Mutating a nanobody against an RNA polymerase alpha C-terminal domain protein

The target was an RNA polymerase alpha subunit C-terminal domain-containing protein from Phocaeicola.

Target sequence: MGIVEKKLRTMAIRALCQGGFMKVNWCMRNEVKYTIESINVEVLIGTPDEDFKKYRGVGDKVLVEILKIRDKVKSLYNYD

Starting nanobody, numbered sequentially along the chain: QVQLQESGGGLEQPGGSLRLSCATSGVTSSIFLIGWYRQAPGKQRELVATFTRSGREVYADFVEGRFTISRDNAKNTVYLQMNGLRPEDTAVYYCHAARRDSSTRKFYHYWGQGTQVTVSS

In silico complex, binder last:
Amino acid sequence: MGIVEKKLRTMAIRALCQGGFMKVNWCMRNEVKYTIESINVEVLIGTPDEDFKKYRGVGDKVLVEILKIRDKVKSLYNYD
Amino acid sequence: QVQLQESGGGLEQPGGSLRLSCATSGVTSSIFLIGWYRQAPGKQRELVATFTRSGREVYADFVEGRFTISRDNAKNTVYLQMNGLRPEDTAVYYCHAARRDSSTRKFYHYWGQGTQVTVSS
């Protein structure tokens, strides 16, 4: 994952947390690492794509990263 | 293949109450979310409240306990009881359903036509 994609993914995770779709925990060491504590699965999967843009910092590029996370969640929870 | 019909909107005073109804019909068996969004002029559409398949109720933070989602499964109808209405609740309220087709595994979104709620001082 390149540096630009890593920044976009971080922004996507922050937006999803801000919107109440997931909760995360931070690692305490020198490395900043997300550990996802909980996901509001049905709401994340059932939210129309364009509705994510209401959250701060979510433009077209960040939206793409949100939808990648959603697709991973769909697969993980057997929705795809 | 899913039809949603809202009713119950209208004009109310601040502090008043309204009850919105959403009648559902069509292929409803694979709906996994059903609930309410709203959109005020010039603003983005936002979630108000929704039911999950398991019956868990999810509310937006701005609801602050004032609205209650409920359903009558015998009538295929979902309700939004709105109490303590404020001018900022003025919006078109849309019933929304999310469905997963088990055969194609695709996700579909269905929207009603909307019902206007106006709260004026």
């Amino acid at each position: 994952m390149g540096i630009v994609e890593k920044k976009l993914r971080t922004m996507a995770i922050r937006a999803l947390c801000q919107g109440g779709f997931m909760k995360v925990n931070w690692c305490m060491r020198n490395e900043v690492k997300y550990t996802i504590e909980s996901i509001n699965v049905e709401v994340l999967i059932g939210t129309p794509d364009e509705d994510f843009k209401k959250y701060r910092g979510v433009g077209d590029k960040v939206l793409v990263e949100i939808l990648k996370i959603r697709d991973k969640v769909k697969s993980l929870y057997n929705y795809d | 293949q899913v039809q949603l019909q809202e009713s119950g909107g209208g004009l109310e005073q601040p502090g008043g109450s309204l009850r919105l109804s959403c009648a559902t019909s069509g292929v409803t068996s694979s709906i996994f979310l059903i609930g309410w969004y709203r959109q005020a002029p010039g603003k983005q559409r936002e979630l108000v409240a929704t039911f999950t398949r398991s019956g868990r109720e999810v509310y937006a933070d701005f609801v602050e306990g004032r609205f209650t989602i409920s359903r009558d499964n015998a009538k295929n109808t979902v309700y939004l009881q709105m109490n303590g209405l404020r001018p900022e609740d003025t919006a078109v309220y849309y019933c929304h359903a999310a469905r997963r087709d088990s055969s194609t595994r695709k996700f579909y979104h269905y929207w009603g036509q909307g019902t206007q709620v106006t709260v004026s001082s």

All structures and binding outcomes here were computed, and none was measured in an experiment.

The first step, F32Y in CDR1, was predicted to weaken binding. F32 had rested against the target's I45 and G46, whereas the tyrosine variant could not be placed reliably. The added hydroxyl may have been hard to accommodate on that nonpolar patch.

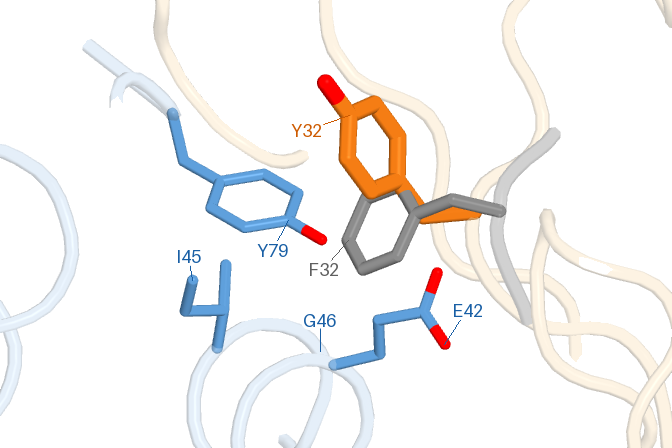
F32Y near target E42, I45, G46 and Y79, with the old side chain gray, the new one orange and target residues blue. Here and below, any dashes link polar atoms that lie close in one sampled model; a bond that most other predictions lack is treated as absent in the text.

Next door, L33Y also weakened predicted binding. Leucine had covered target E42, V43 and G46, and the variant had no dependable binding mode, perhaps because the ring was too bulky. The starting design remained the template for the next step.

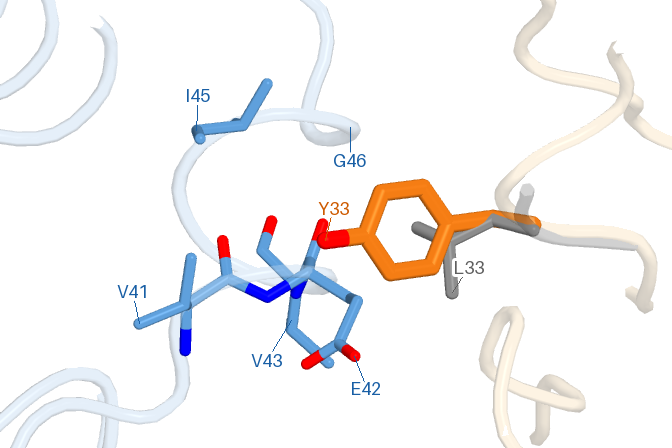
L33Y laid onto the earlier design's pose, beside target E42, V43, I45 and G46.

R100H in CDR3 was predicted to strengthen binding and became the template. Arginine had hydrogen bonded to the backbone of target Y79 and D80. Histidine kept the Y79 bond and the packing against that residue, but gave up the D80 bond, while framework Y37 lost touch with target P48. A compact ring may sit well against Y79, though the contacts alone did not explain the gain.

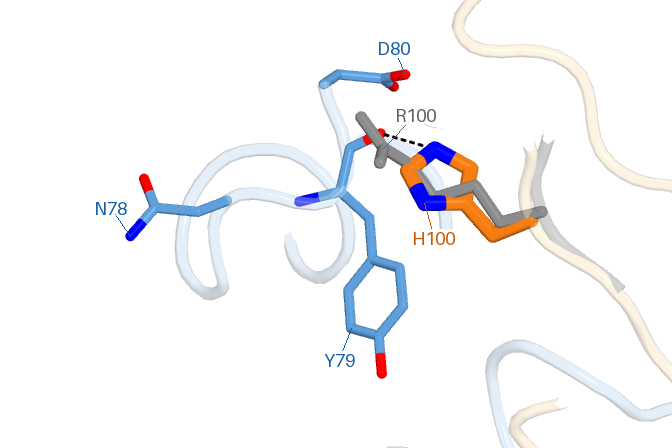
R100H beside target N78, Y79 and D80.

The triple mutation T52S/H96Y/F107V was predicted to weaken binding sharply and was dropped. In the template, T52 in CDR2 lay against target E42. In CDR3, H96 grazed the target's G46 and P48, and F107 covered its I45, K74 and Y79. The variant gave no trustworthy complex, and no single mutation could be blamed.

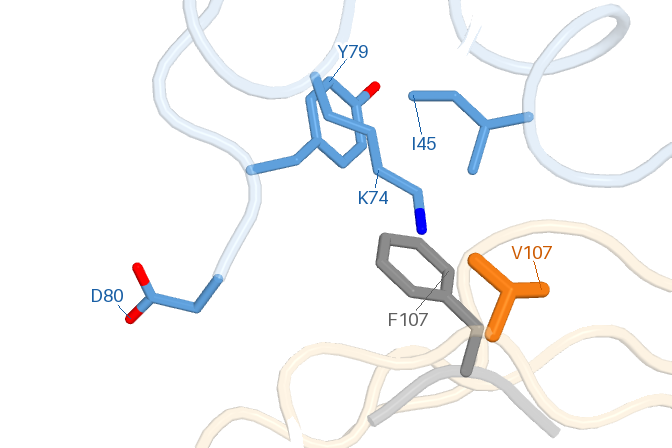
F107V with target I45, K74, Y79 and D80.

With S54N/R105K, predicted binding strengthened, and both mutations were carried forward. Position 54 in CDR2 made no stable contact before or after. In CDR3, R105 had only brushed target D80, whereas lysine packed against it and hydrogen bonded to its backbone. That was a plausible source of the gain, but neither mutation was tried alone.

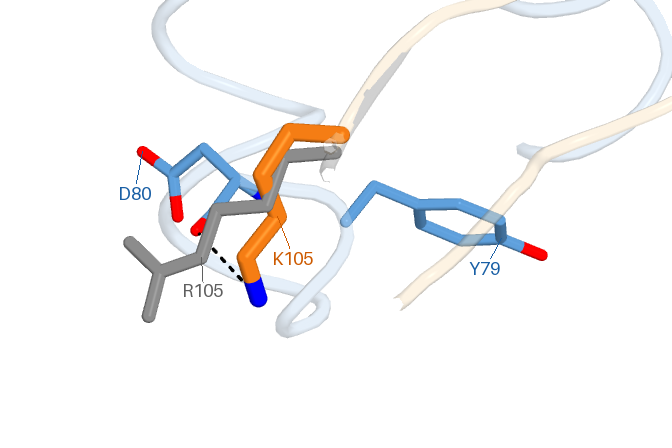
R105K near target Y79 and D80.

E57I in CDR2 was predicted to weaken binding, so the template stayed as it was. Neither side chain had a lasting contact with the target, leaving the loss unexplained.

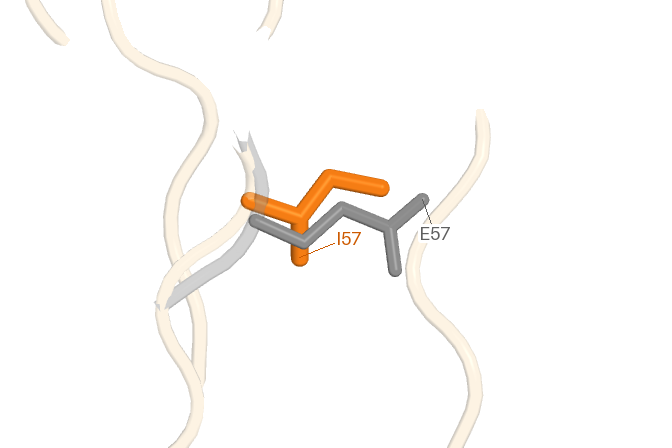
E57I, with no target residue close enough to be drawn.

T52N brought a large drop in predicted binding and was discarded. Asparagine still lay against target E42, but the nanobody's R56 lost both its salt bridge to that glutamate and its hydrogen bond to target N40. The longer side chain probably disturbed this tight polar cluster.

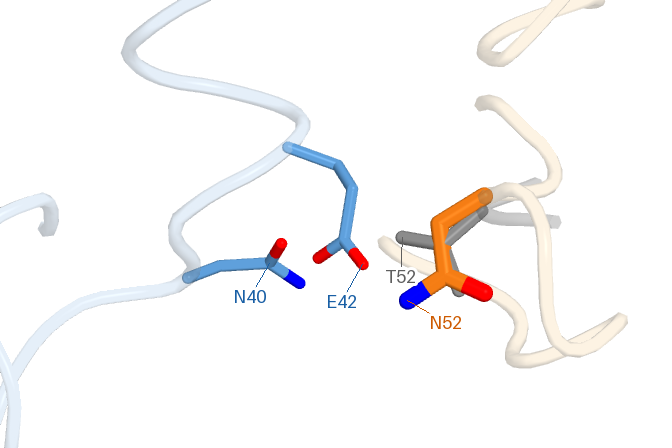
T52N with target N40 and E42.

L33G was likewise predicted to weaken binding greatly, and leucine stayed. Glycine removed the side chain that had covered target E42, V43 and G46, and no convincing arrangement of the complex emerged. Together with L33Y, this suggested that the position needed some nonpolar bulk, within limits.

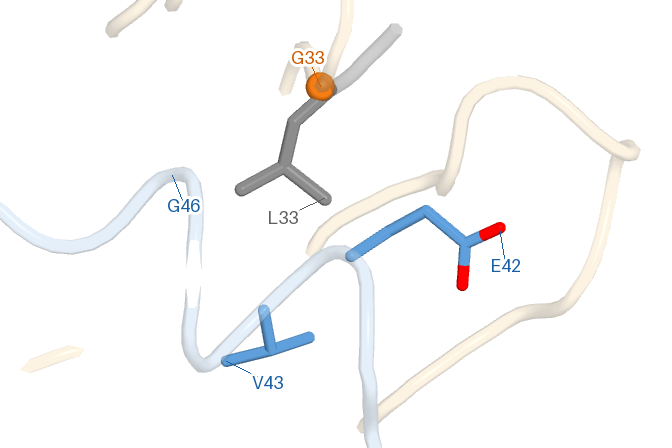
L33G near target E42, V43 and G46.

F107D was predicted to weaken binding and was not kept. Aspartate formed a salt bridge with target K74 but gave up the phenylalanine's packing on I45, K74 and Y79. Elsewhere, the nanobody's R45 and R53 gained packing on target D51 and Y79 respectively, while its F32 left target E42 and its E46 lost a salt bridge to target K54. The new charge pair apparently did not repay the lost contacts.

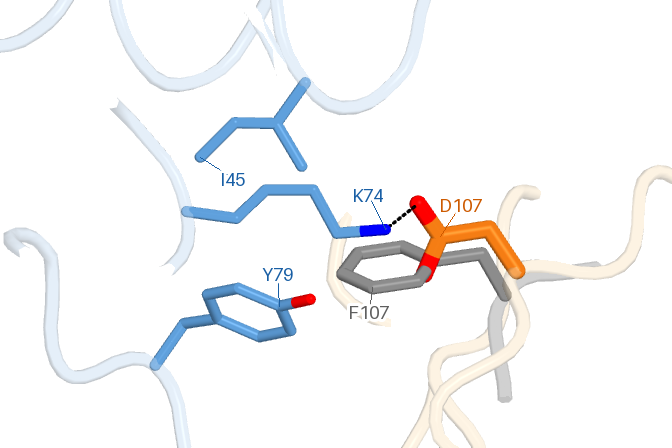
F107D with target I45, K74 and Y79.

For H100Y, the prediction was much weaker binding, and histidine was retained. Tyrosine kept both the backbone hydrogen bond and the packing at target Y79. Around it, the nanobody's F32 and R53 moved onto Y79 as F107 came off it, and H109 lost target G46. The larger ring may have displaced its CDR3 neighbours.

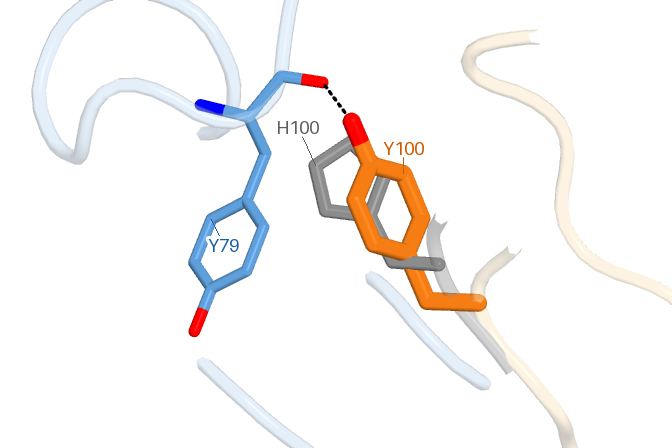
H100Y against target Y79.

The pair L33M/H109D weakened predicted binding and was set aside. Methionine held on to target V43 and G46 but not E42. In CDR3, H109 had lain against target G46 and P48, which aspartate only skimmed. A short, charged side chain seemed a poor match for that uncharged surface, though the two effects could not be separated.

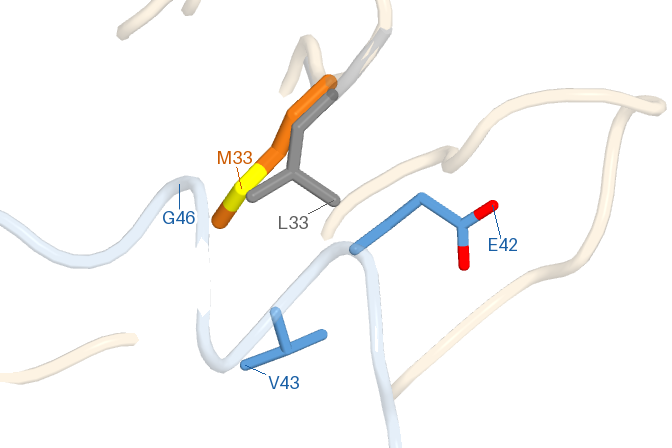
L33M beside target E42, V43 and G46.

V58M in CDR2 left predicted binding about the same, so the template kept valine. Methionine preserved the contact with target V43 and reached G20 as well. The nanobody's Y37, T50 and H96 also picked up target D51, V43 and P48 respectively, yet the extra contacts brought no clear benefit.

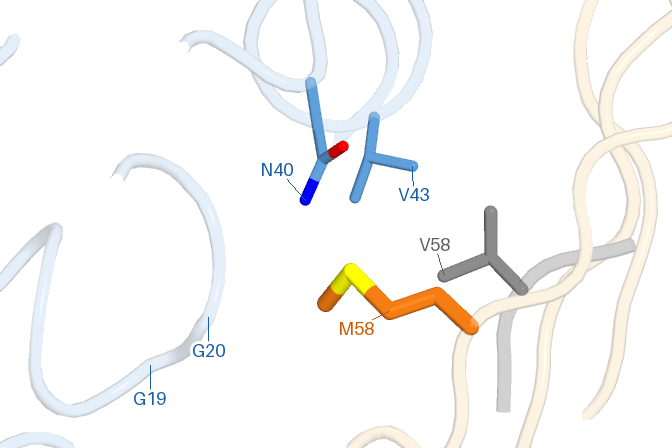
V58M among target G19, G20, N40 and V43.

F107E was predicted to strengthen binding and joined the template. Glutamate left target Y79 but formed a salt bridge with K74 while still packing on I45 and K74. The nanobody's F32 took up Y79, its K105 made a backbone hydrogen bond to K74, and its R45 packed on target D51, although its E46 lost packing on target K54. Compared with aspartate, the extra methylene probably let the side chain supply the charge and keep much of the packing.

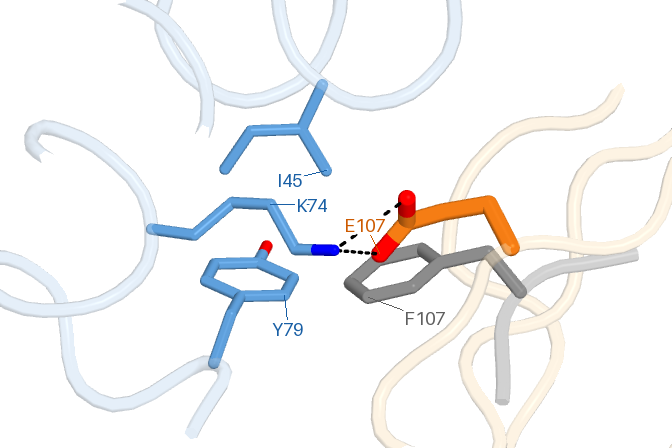
F107E with target I45, K74 and Y79.

T52D was predicted to weaken binding severely and went no further. Threonine had sat against target E42, and the aspartate variant could not be positioned with any certainty. Repulsion between two carboxylates was a likely reason, possibly on top of the poor fit suggested by asparagine.

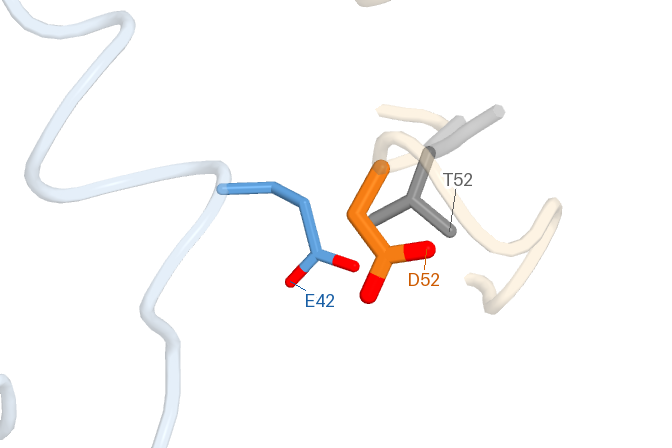
T52D laid onto the earlier design's pose, next to target E42.

I34V/T52S/R56T was predicted to strengthen binding, and all three mutations entered the template. Position 34 in CDR1 had no persistent target contact either way. Serine 52 kept the packing on target E42 and added a hydrogen bond to it, and the nanobody's R53 gained a backbone hydrogen bond there too. Threonine 56 simply rested on target N40, giving up the arginine's hydrogen bond to N40 and salt bridge to E42.

Farther out, the nanobody's Y37 and T50 gained target D51 and V43, while its F32, L33 and Q44 lost contacts with target Y79, E42 and K54 respectively. Smaller side chains may have let CDR2 settle around E42 in a new way. No one mutation could take the credit, particularly as T52S had also been part of the earlier triple that fared so poorly.

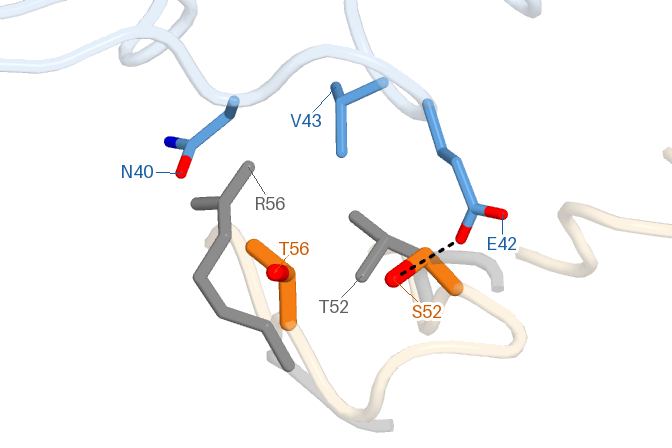
R56T and T52S near target N40, E42 and V43, with the old binder laid onto the new pose.

On this template, H100Y was again predicted to weaken binding, though less drastically, and was left out. The hydrogen bond and packing at target Y79 survived. The nanobody's E107 gained a salt bridge to target R70 but lost its packing on K74, and its E46 regained packing on target K54. Both times, tyrosine seemed to unsettle position 107.

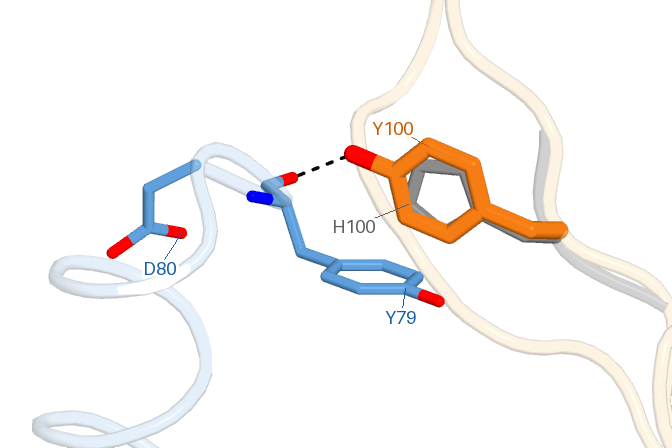
H100Y beside target Y79 and D80.

L33V made little difference to predicted binding, and the template was unchanged. Leucine had touched target V43 and G46, while valine touched E42 and G46. A smaller branched aliphatic side chain appeared to fill the space adequately.

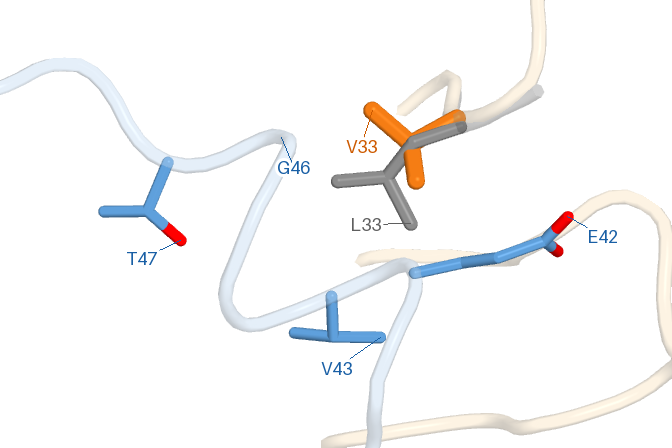
L33V with target E42, V43, G46 and T47.

The best design overall carried I34V/T52S/S54N/R56T/R100H/R105K/F107E. It was predicted to bind far more strongly than the start, with moderate confidence in the modelled interface.

Final nanobody: QVQLQESGGGLEQPGGSLRLSCATSGVTSSIFLVGWYRQAPGKQRELVATFSRNGTEVYADFVEGRFTISRDNAKNTVYLQMNGLRPEDTAVYYCHAARHDSSTKKEYHYWGQGTQVTVSS

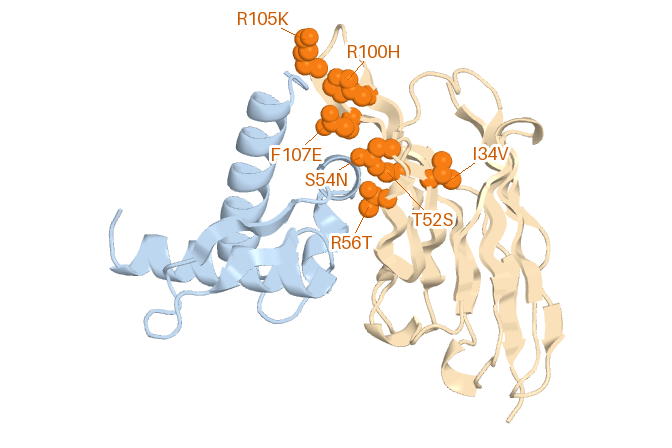
The whole final complex, with the target pale blue, the binder pale orange and side chains that differ from the start as orange spheres.

On the target's V43, I45, G46 and P48 surface, the predictions favored phenylalanine at nanobody position 32 and a branched aliphatic residue at 33, supported by valine or methionine at 58 and by H96, H109 and W111. Around target E42 they favored small polar CDR2 residues, with S52 alongside T56, and with the backbones of R53 and N54 supplying hydrogen bonds. At the target's C-terminal end they favored histidine at 100 against Y79 and, less certainly, lysine at 105 by D80. Position 107 did best with glutamate, long enough to pack on target I45 while pairing with K74. Framework R45 and E46 added salt bridges to target D51 and K54, but were never varied.

The predictions argued against tyrosine at 32, 33 or 100, glycine at 33, asparagine or aspartate at 52, aspartate at 107 and isoleucine at 57. Aspartate at 109 was suspect too, though it was only tried alongside another mutation.